Substitutions in an antibody Fv against a Cro/Cl family regulator

Our target is a Cro/Cl family transcriptional regulator from Pseudomonadota: MEELKHFLNSLSLKEQRDFAERCGTTLGYLRKSISKKSILGAEICVAIERESKGEVTRKHLVPHWEFRWPELIE

We start from this antibody Fv: VH: EVQLVESGGGLVQPGGSLRLSCAASGFTFSKADMNWVRQAPGKGLEWVGQIDAKPFGYTTHYAESVKGRFTISRDDSKNSLYLQMNSLKTEDTAVYYCARINIEEIIGIDYWGQGTTVTVSS VL: DIVMTQTPLSLSVTPGQPASISCKSSQSLKEELNFSRLNWVLQKPGQSPQRLIYEASNRFSGVPDRFSGSGSGTDFTLKISRVEAEDVGVYYCMQVLGNITFGQGTKLEIK

Structure prediction before any mutation:
Amino acid sequence: MEELKHFLNSLSLKEQRDFAERCGTTLGYLRKSISKKSILGAEICVAIERESKGEVTRKHLVPHWEFRWPELIE
Amino acid sequence: EVQLVESGGGLVQPGGSLRLSCAASGFTFSKADMNWVRQAPGKGLEWVGQIDAKPFGYTTHYAESVKGRFTISRDDSKNSLYLQMNSLKTEDTAVYYCARINIEEIIGIDYWGQGTTVTVSS
Amino acid sequence: DIVMTQTPLSLSVTPGQPASISCKSSQSLKEELNFSRLNWVLQKPGQSPQRLIYEASNRFSGVPDRFSGSGSGTDFTLKISRVEAEDVGVYYCMQVLGNITFGQGTKLEIK
Repeated sequence: MEELKHFLNSLSLKEQRDFAERCGTTLGYLRKSISKKSILGAEICVAIERESKGEVTRKHLVPHWEFRWPELIE
Repeated sequence: EVQLVESGGGLVQPGGSLRLSCAASGFTFSKADMNWVRQAPGKGLEWVGQIDAKPFGYTTHYAESVKGRFTISRDDSKNSLYLQMNSLKTEDTAVYYCARINIEEIIGIDYWGQGTTVTVSS
Repeated sequence: DIVMTQTPLSLSVTPGQPASISCKSSQSLKEELNFSRLNWVLQKPGQSPQRLIYEASNRFSGVPDRFSGSGSGTDFTLKISRVEAEDVGVYYCMQVLGNITFGQGTKLEIK
């Protein structure tokens, strides 16, 4: 979540909203999730990784990501 | 259009119980943090509590003045918010408002109901 | 709890003149993305509260542009550039960073 926070803080408010929309969510949802340290849904996590061009990964977003995506274990 | 309609207010004696309801329409209820806010006669607004939206696990939060006496619940299938008030005191006399925070938008209360009046009196 | 302090508590204004209301919080309202979690709310006589401003300075849809909010962190201001008769009521600042708390309210009246 810190990585997502840092990525979003590099964007203008309009760019933040546009990013959230491309991820299939809203900026309000992302902001509350960052504040509450909530785990984002799997589809949103994949979309964030895609739309951030890998700057924010599913491994960044989900503690114990190994249970959700065991195929990512190196 | 967003609508919030409170009901269930009335006159009750100290130590009694009352259950308030709020019927919601015009939005995806399960994606809203729902709040109760009250206003004693001639006084300012006082937050009572919140129940989080479904994606945030329906967690409840309460003002210290009502903790242990009031219980917030919701039924997303009925688009309804509830406030169970037990062990009522005269200082609980107020208009009770249902209020929405849409978690998909900018954070803050954006819609309020008309209110329902609770009078706690001997 | 975060304590919200409004000044003045009462304000009497000639129509067409500006008005200014101050709100101070007991701790910073800045959230993780550096926006201040401060709202302004109006309650007109005999009505339910209604939304005005979110994130300290953004008007909700339908709010006239004569209303403006400013400030960040702990010090916030609501300004009405030209007060109209329909603006009478009680103005509350409200923080949404933690458990919601309100200022005491500022009653705006027309002279």

Every structure and binding effect here is a model prediction, so experiments might tell a different story.

In round one, when H:I107L enters the starting design, predicted binding holds about steady. (H: and L: mark the antibody's heavy and light chains, each numbered sequentially; target residues have no prefix.) H:Ile107 only grazes Gly28, and leucine finds no lasting contact, so little seems at stake. The starting design remains the current lead.

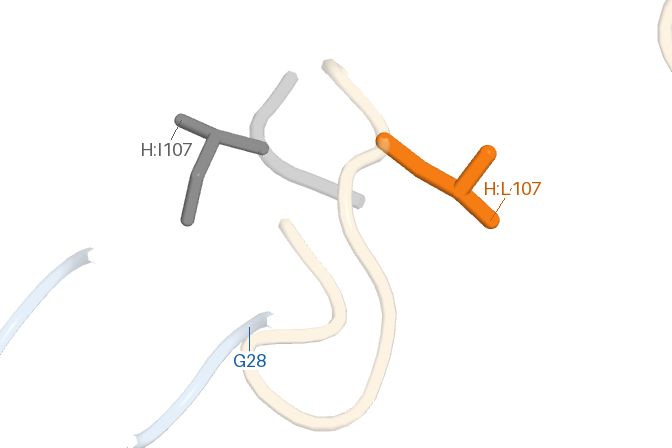
Here is H:I107L near Gly28, with the old side chain gray, the new one orange and the target blue. In every panel, a dashed line is a polar contact in that particular model; a bond that most other predictions lack is treated as absent in the text.

In round two, predicted affinity following H:F56E, H:E104S and L:E31R turns out lower. H:Phe56 normally rests against Tyr29, Lys32, Ser33 and Ser38, H:Glu104 meets Thr26, and L:Glu31 forms a salt bridge with Arg31. The variant cannot be placed reliably, but losing a ring and setting arginine against arginine are both plausible costs.

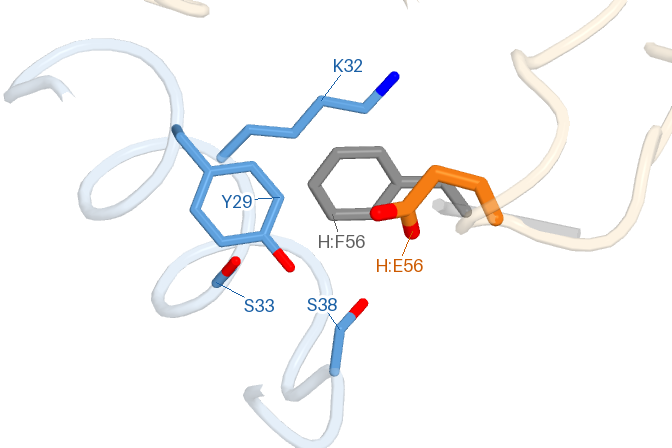
We see H:F56E on the earlier pose, beside Tyr29, Lys32, Ser33 and Ser38.

After H:F56Y and L:E31P in round three, the binder is expected to hold on more loosely than the current lead. Tyrosine keeps the ring, whereas proline cannot pair with Arg31 and constrains the loop. With no trustworthy structure, we cannot assign the blame.

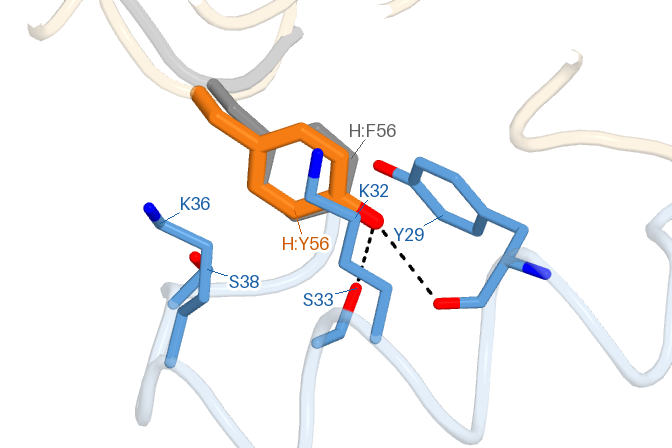
H:F56Y appears among Tyr29, Lys32, Ser33, Lys36 and Ser38.

Round four brings H:I106Y, which, from what the model says, likely enhances binding greatly. Isoleucine at this CDR-H3 position merely brushes Arg17 and Arg31, while tyrosine lies against Gly28, Arg31 and Lys32. Glycine leaves the helix surface open, and a flat ring probably fits there between the long basic side chains. H:Glu104 also gains a backbone hydrogen bond with Gly28, though L:Leu33 leaves Arg31. This becomes the current lead.

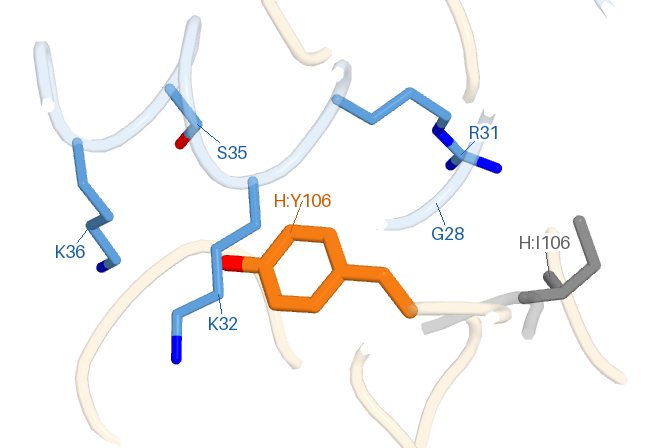
H:I106Y is shown near Gly28, Arg31 and Lys32, with the old binder laid onto the new pose.

Round five combines H:D33E, H:G57K and L:F35Q, and modelled target engagement improves. The longer acid at H:33 keeps the salt bridge with Lys32, and neither residue at H:57 makes steady contact. L:Gln35 gives up phenylalanine's packing against Leu13 and Arg31, only skimming the latter. Meanwhile H:Phe56 trades Ser33 for Lys36, and L:Arg37 no longer sits close to Arg31, perhaps easing repulsion. We carry all three forward without knowing which helps.

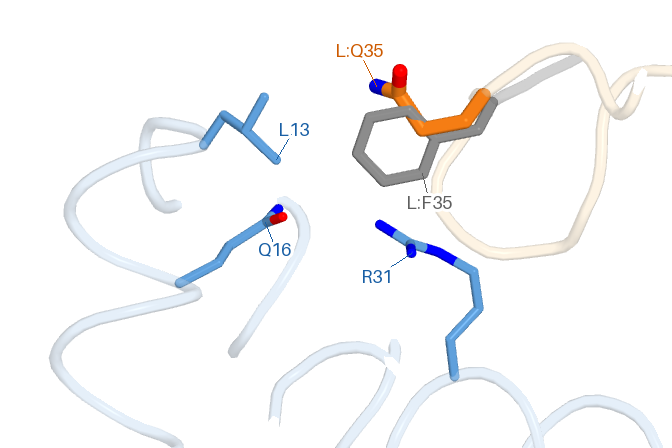
This view shows L:F35Q with Leu13, Gln16 and Arg31.

Round six is H:Y106I: a far worse binder, by prediction. This reversal removes the ring from Gly28, Arg31 and Lys32 and leaves no dependable bound arrangement, which again points to the tyrosine as an anchor.

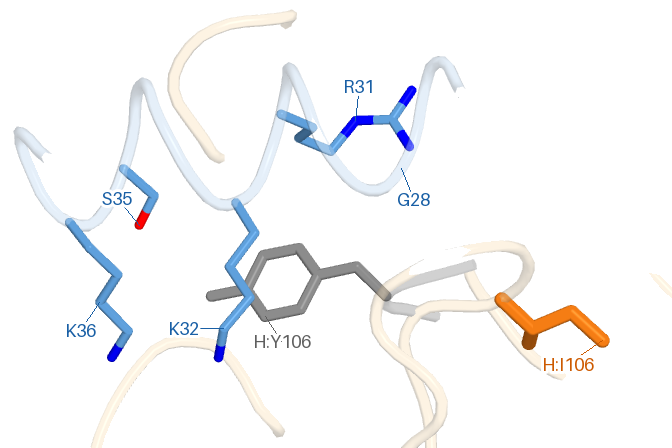
H:Y106I is overlaid on the earlier pose near Gly28, Arg31 and Lys32.

When round seven introduces H:Y106P into the current lead, predicted binding declines. Proline still meets Gly28 and Lys32 but misses Arg31, and L:Glu31 loses its salt bridge to that arginine too. The tyrosine may help hold Arg31 where the light chain can reach it.

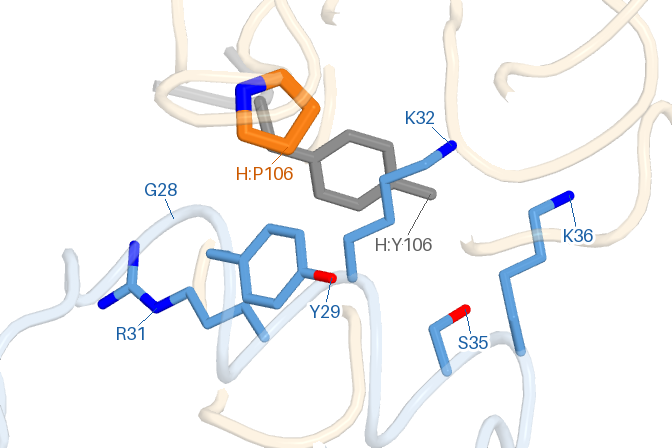
Here H:Y106P faces Gly28, Tyr29, Arg31 and Lys32.

In round eight, computed affinity following H:E33W, H:P55H and H:F56N turns out far lower. Together they remove an acid paired with Lys32, a proline touching Tyr29 and a ring covering both. The variant's placement is uncertain, so any of these losses could matter.

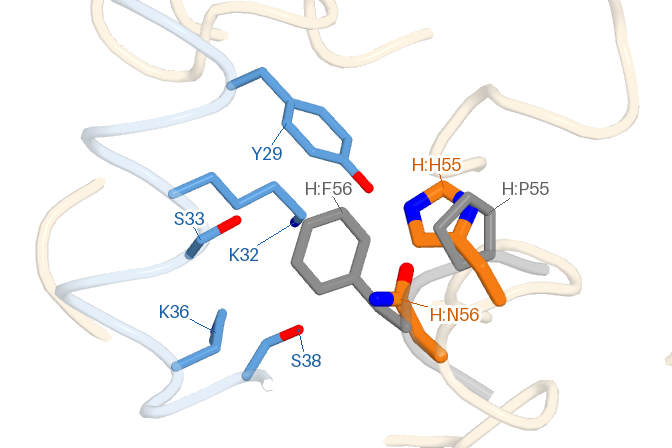
H:F56N and H:P55H are drawn on the earlier pose around Tyr29, Lys32 and Lys36.

After H:N102D and L:E32D in round nine, the binder is predicted to hold on more tightly. Neither residue at H:102 steadily touches the target, and L:Asp32 does what glutamate did: it bridges to Lys5, packs against Lys5 and Ile34, and makes a backbone hydrogen bond to Asn9. Elsewhere, H:Glu104 gains a backbone hydrogen bond with Tyr29, and L:Leu33 leaves Lys5. Extra negative charge may suit this basic surface, but the contacts give no clear explanation. Both substitutions join the current lead.

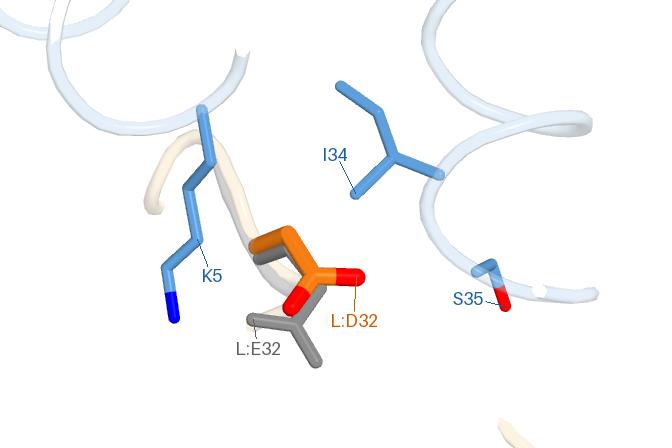
We see L:E32D beside Lys5, Ile34 and Ser35.

According to the model, round ten's H:F56L and L:L33D likely diminish binding greatly. One swaps the ring against Tyr29 for a smaller branched group, and the other puts a charge where leucine meets hydrophobic Leu8. Either could spoil the packing, though no reliable structure emerges to tell us.

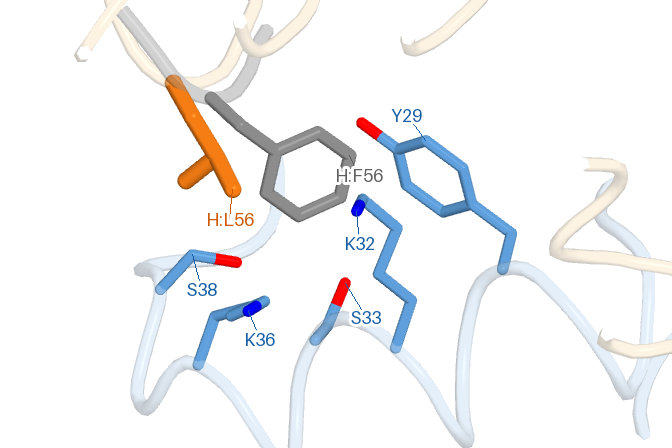
H:F56L is placed on the earlier pose with Tyr29, Lys32, Lys36 and Ser38.

Round eleven pairs H:I103H with L:D32Y, and predicted engagement falls sharply. H:Ile103 nestles against Tyr29 and Lys32, whereas histidine only grazes Thr26, Gly28 and Tyr29, and neighboring H:Glu104 loses its backbone hydrogen bonds. L:Tyr32 touches Lys5, Asn9 and Arg31 but forfeits the Lys5 salt bridge. A new bridge from H:Glu105 to Arg17 apparently cannot compensate.

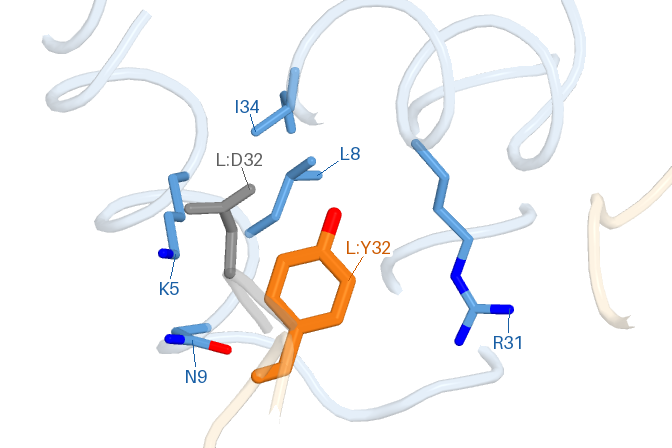
L:D32Y appears near Lys5, Asn9, Arg31 and Ile34, with the old binder laid onto the new pose.

Round twelve is H:E33D with H:I103H: a much worse predicted binder. Aspartate retains the bridge to Lys32, while histidine exchanges isoleucine's packing for a backbone hydrogen bond to Thr26. H:Glu104 loses Tyr29, and H:Tyr106 loses Arg31. Histidine may be unsettling the loop in both rounds, although neither tests it alone.

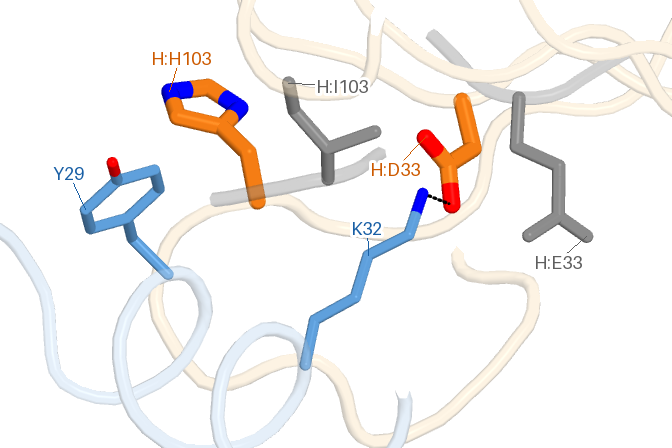
H:I103H and H:E33D are shown with Tyr29 and Lys32.

When H:I103L, H:Y106V and L:L33M enter the current lead in round thirteen, modelled binding drops steeply. All three replacements are hydrophobic, yet the model cannot settle on a complex. Shape probably matters along the Gly28 to Lys32 stretch or at Leu8, though losing the tyrosine could be enough by itself.

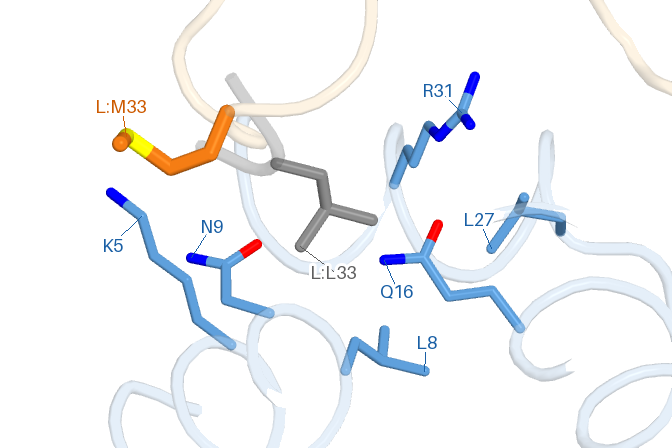
This view shows L:L33M near Lys5, Leu8, Leu27 and Arg31.

In round fourteen, expected affinity following H:E33Q and H:Q50I comes out lower. Glutamine at H:33 reduces the Lys32 salt bridge to a hydrogen bond, suggesting that the charge is useful. H:50 has no steady target contact before or after, but could act indirectly.

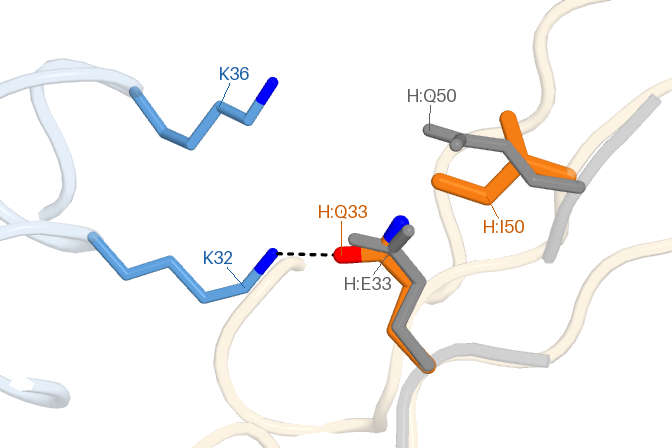
Here are H:E33Q and H:Q50I with Lys32 and Lys36.

After H:Y106L and L:D32E in round fifteen, the binder's predicted hold is far looser than the current lead's. Leucine reaches Gly28 and Lys32 but not Arg31, and H:Ile103 comes away from Tyr29 and Lys32. L:Glu32 preserves aspartate's contacts, so the missing ring is the likelier cause.

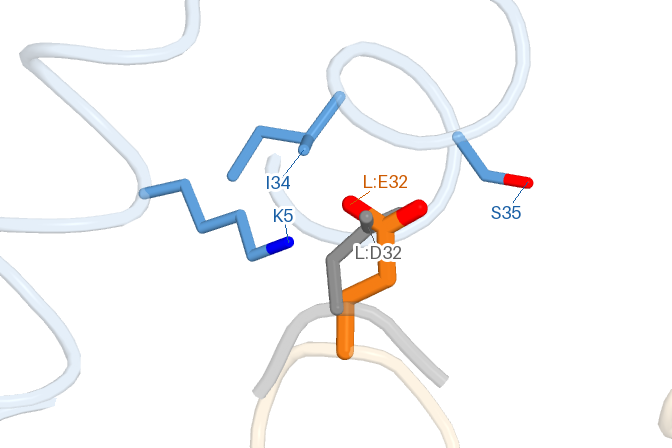
L:D32E is drawn beside Lys5, Ile34 and Ser35.

In round sixteen, the model suggests that H:F56W, H:I103E and H:Y106T likely weaken binding severely. Tryptophan still covers Tyr29, Lys32 and Lys36, but H:Glu103 hardly reaches Gly28, H:Thr106 makes no lasting contact, and H:Glu104 loses its backbone hydrogen bonds. The damage seems to lie in CDR-H3, leaving tryptophan's own effect unknown.

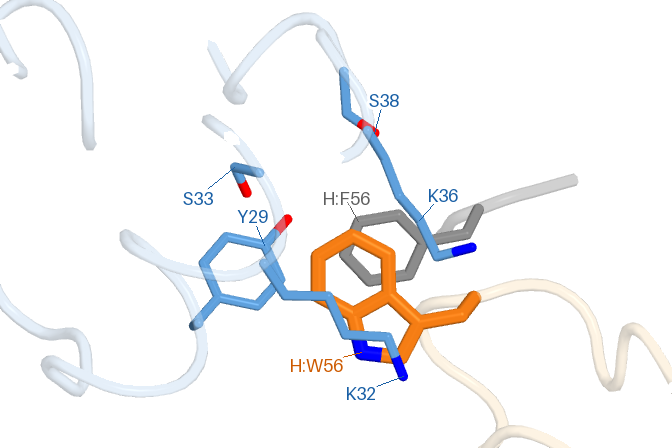
We see H:F56W among Tyr29, Lys32, Ser33, Lys36 and Ser38.

The best design overall is therefore the one from round nine, predicted to bind far better than the start. It carries H:D33E, H:G57K, H:N102D, H:I106Y, L:E32D and L:F35Q: VH: EVQLVESGGGLVQPGGSLRLSCAASGFTFSKAEMNWVRQAPGKGLEWVGQIDAKPFKYTTHYAESVKGRFTISRDDSKNSLYLQMNSLKTEDTAVYYCARIDIEEYIGIDYWGQGTTVTVSS VL: DIVMTQTPLSLSVTPGQPASISCKSSQSLKEDLNQSRLNWVLQKPGQSPQRLIYEASNRFSGVPDRFSGSGSGTDFTLKISRVEAEDVGVYYCMQVLGNITFGQGTKLEIK

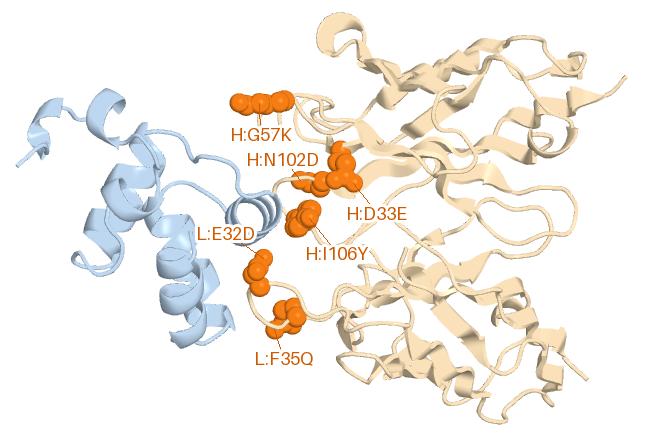
The whole final complex has the target in pale blue, the binder in pale orange and the substituted side chains as orange spheres.

So what does this target want? Most clearly, the predictions favor tyrosine at H:106, spanning Gly28, Arg31 and Lys32. On weaker evidence from combined substitutions, they favor isoleucine at H:103 and phenylalanine at H:56 against Tyr29 and Lys32, and leucine at L:33 against Leu8, with the backbone of H:104 bonding to Thr26 and Tyr29.

Around that packing, they favor acids facing the target's basic residues: H:Glu33 and H:Asp52 for Lys32, L:Glu31 and L:Glu55 for Arg31, and L:Asp32 for Lys5, although H:52 and L:55 are never varied. They argue against removing the acids at H:33, L:31 or L:32, against putting polar or charged groups in the hydrophobic positions, and above all against trading H:Tyr106 for a smaller, nonaromatic side chain.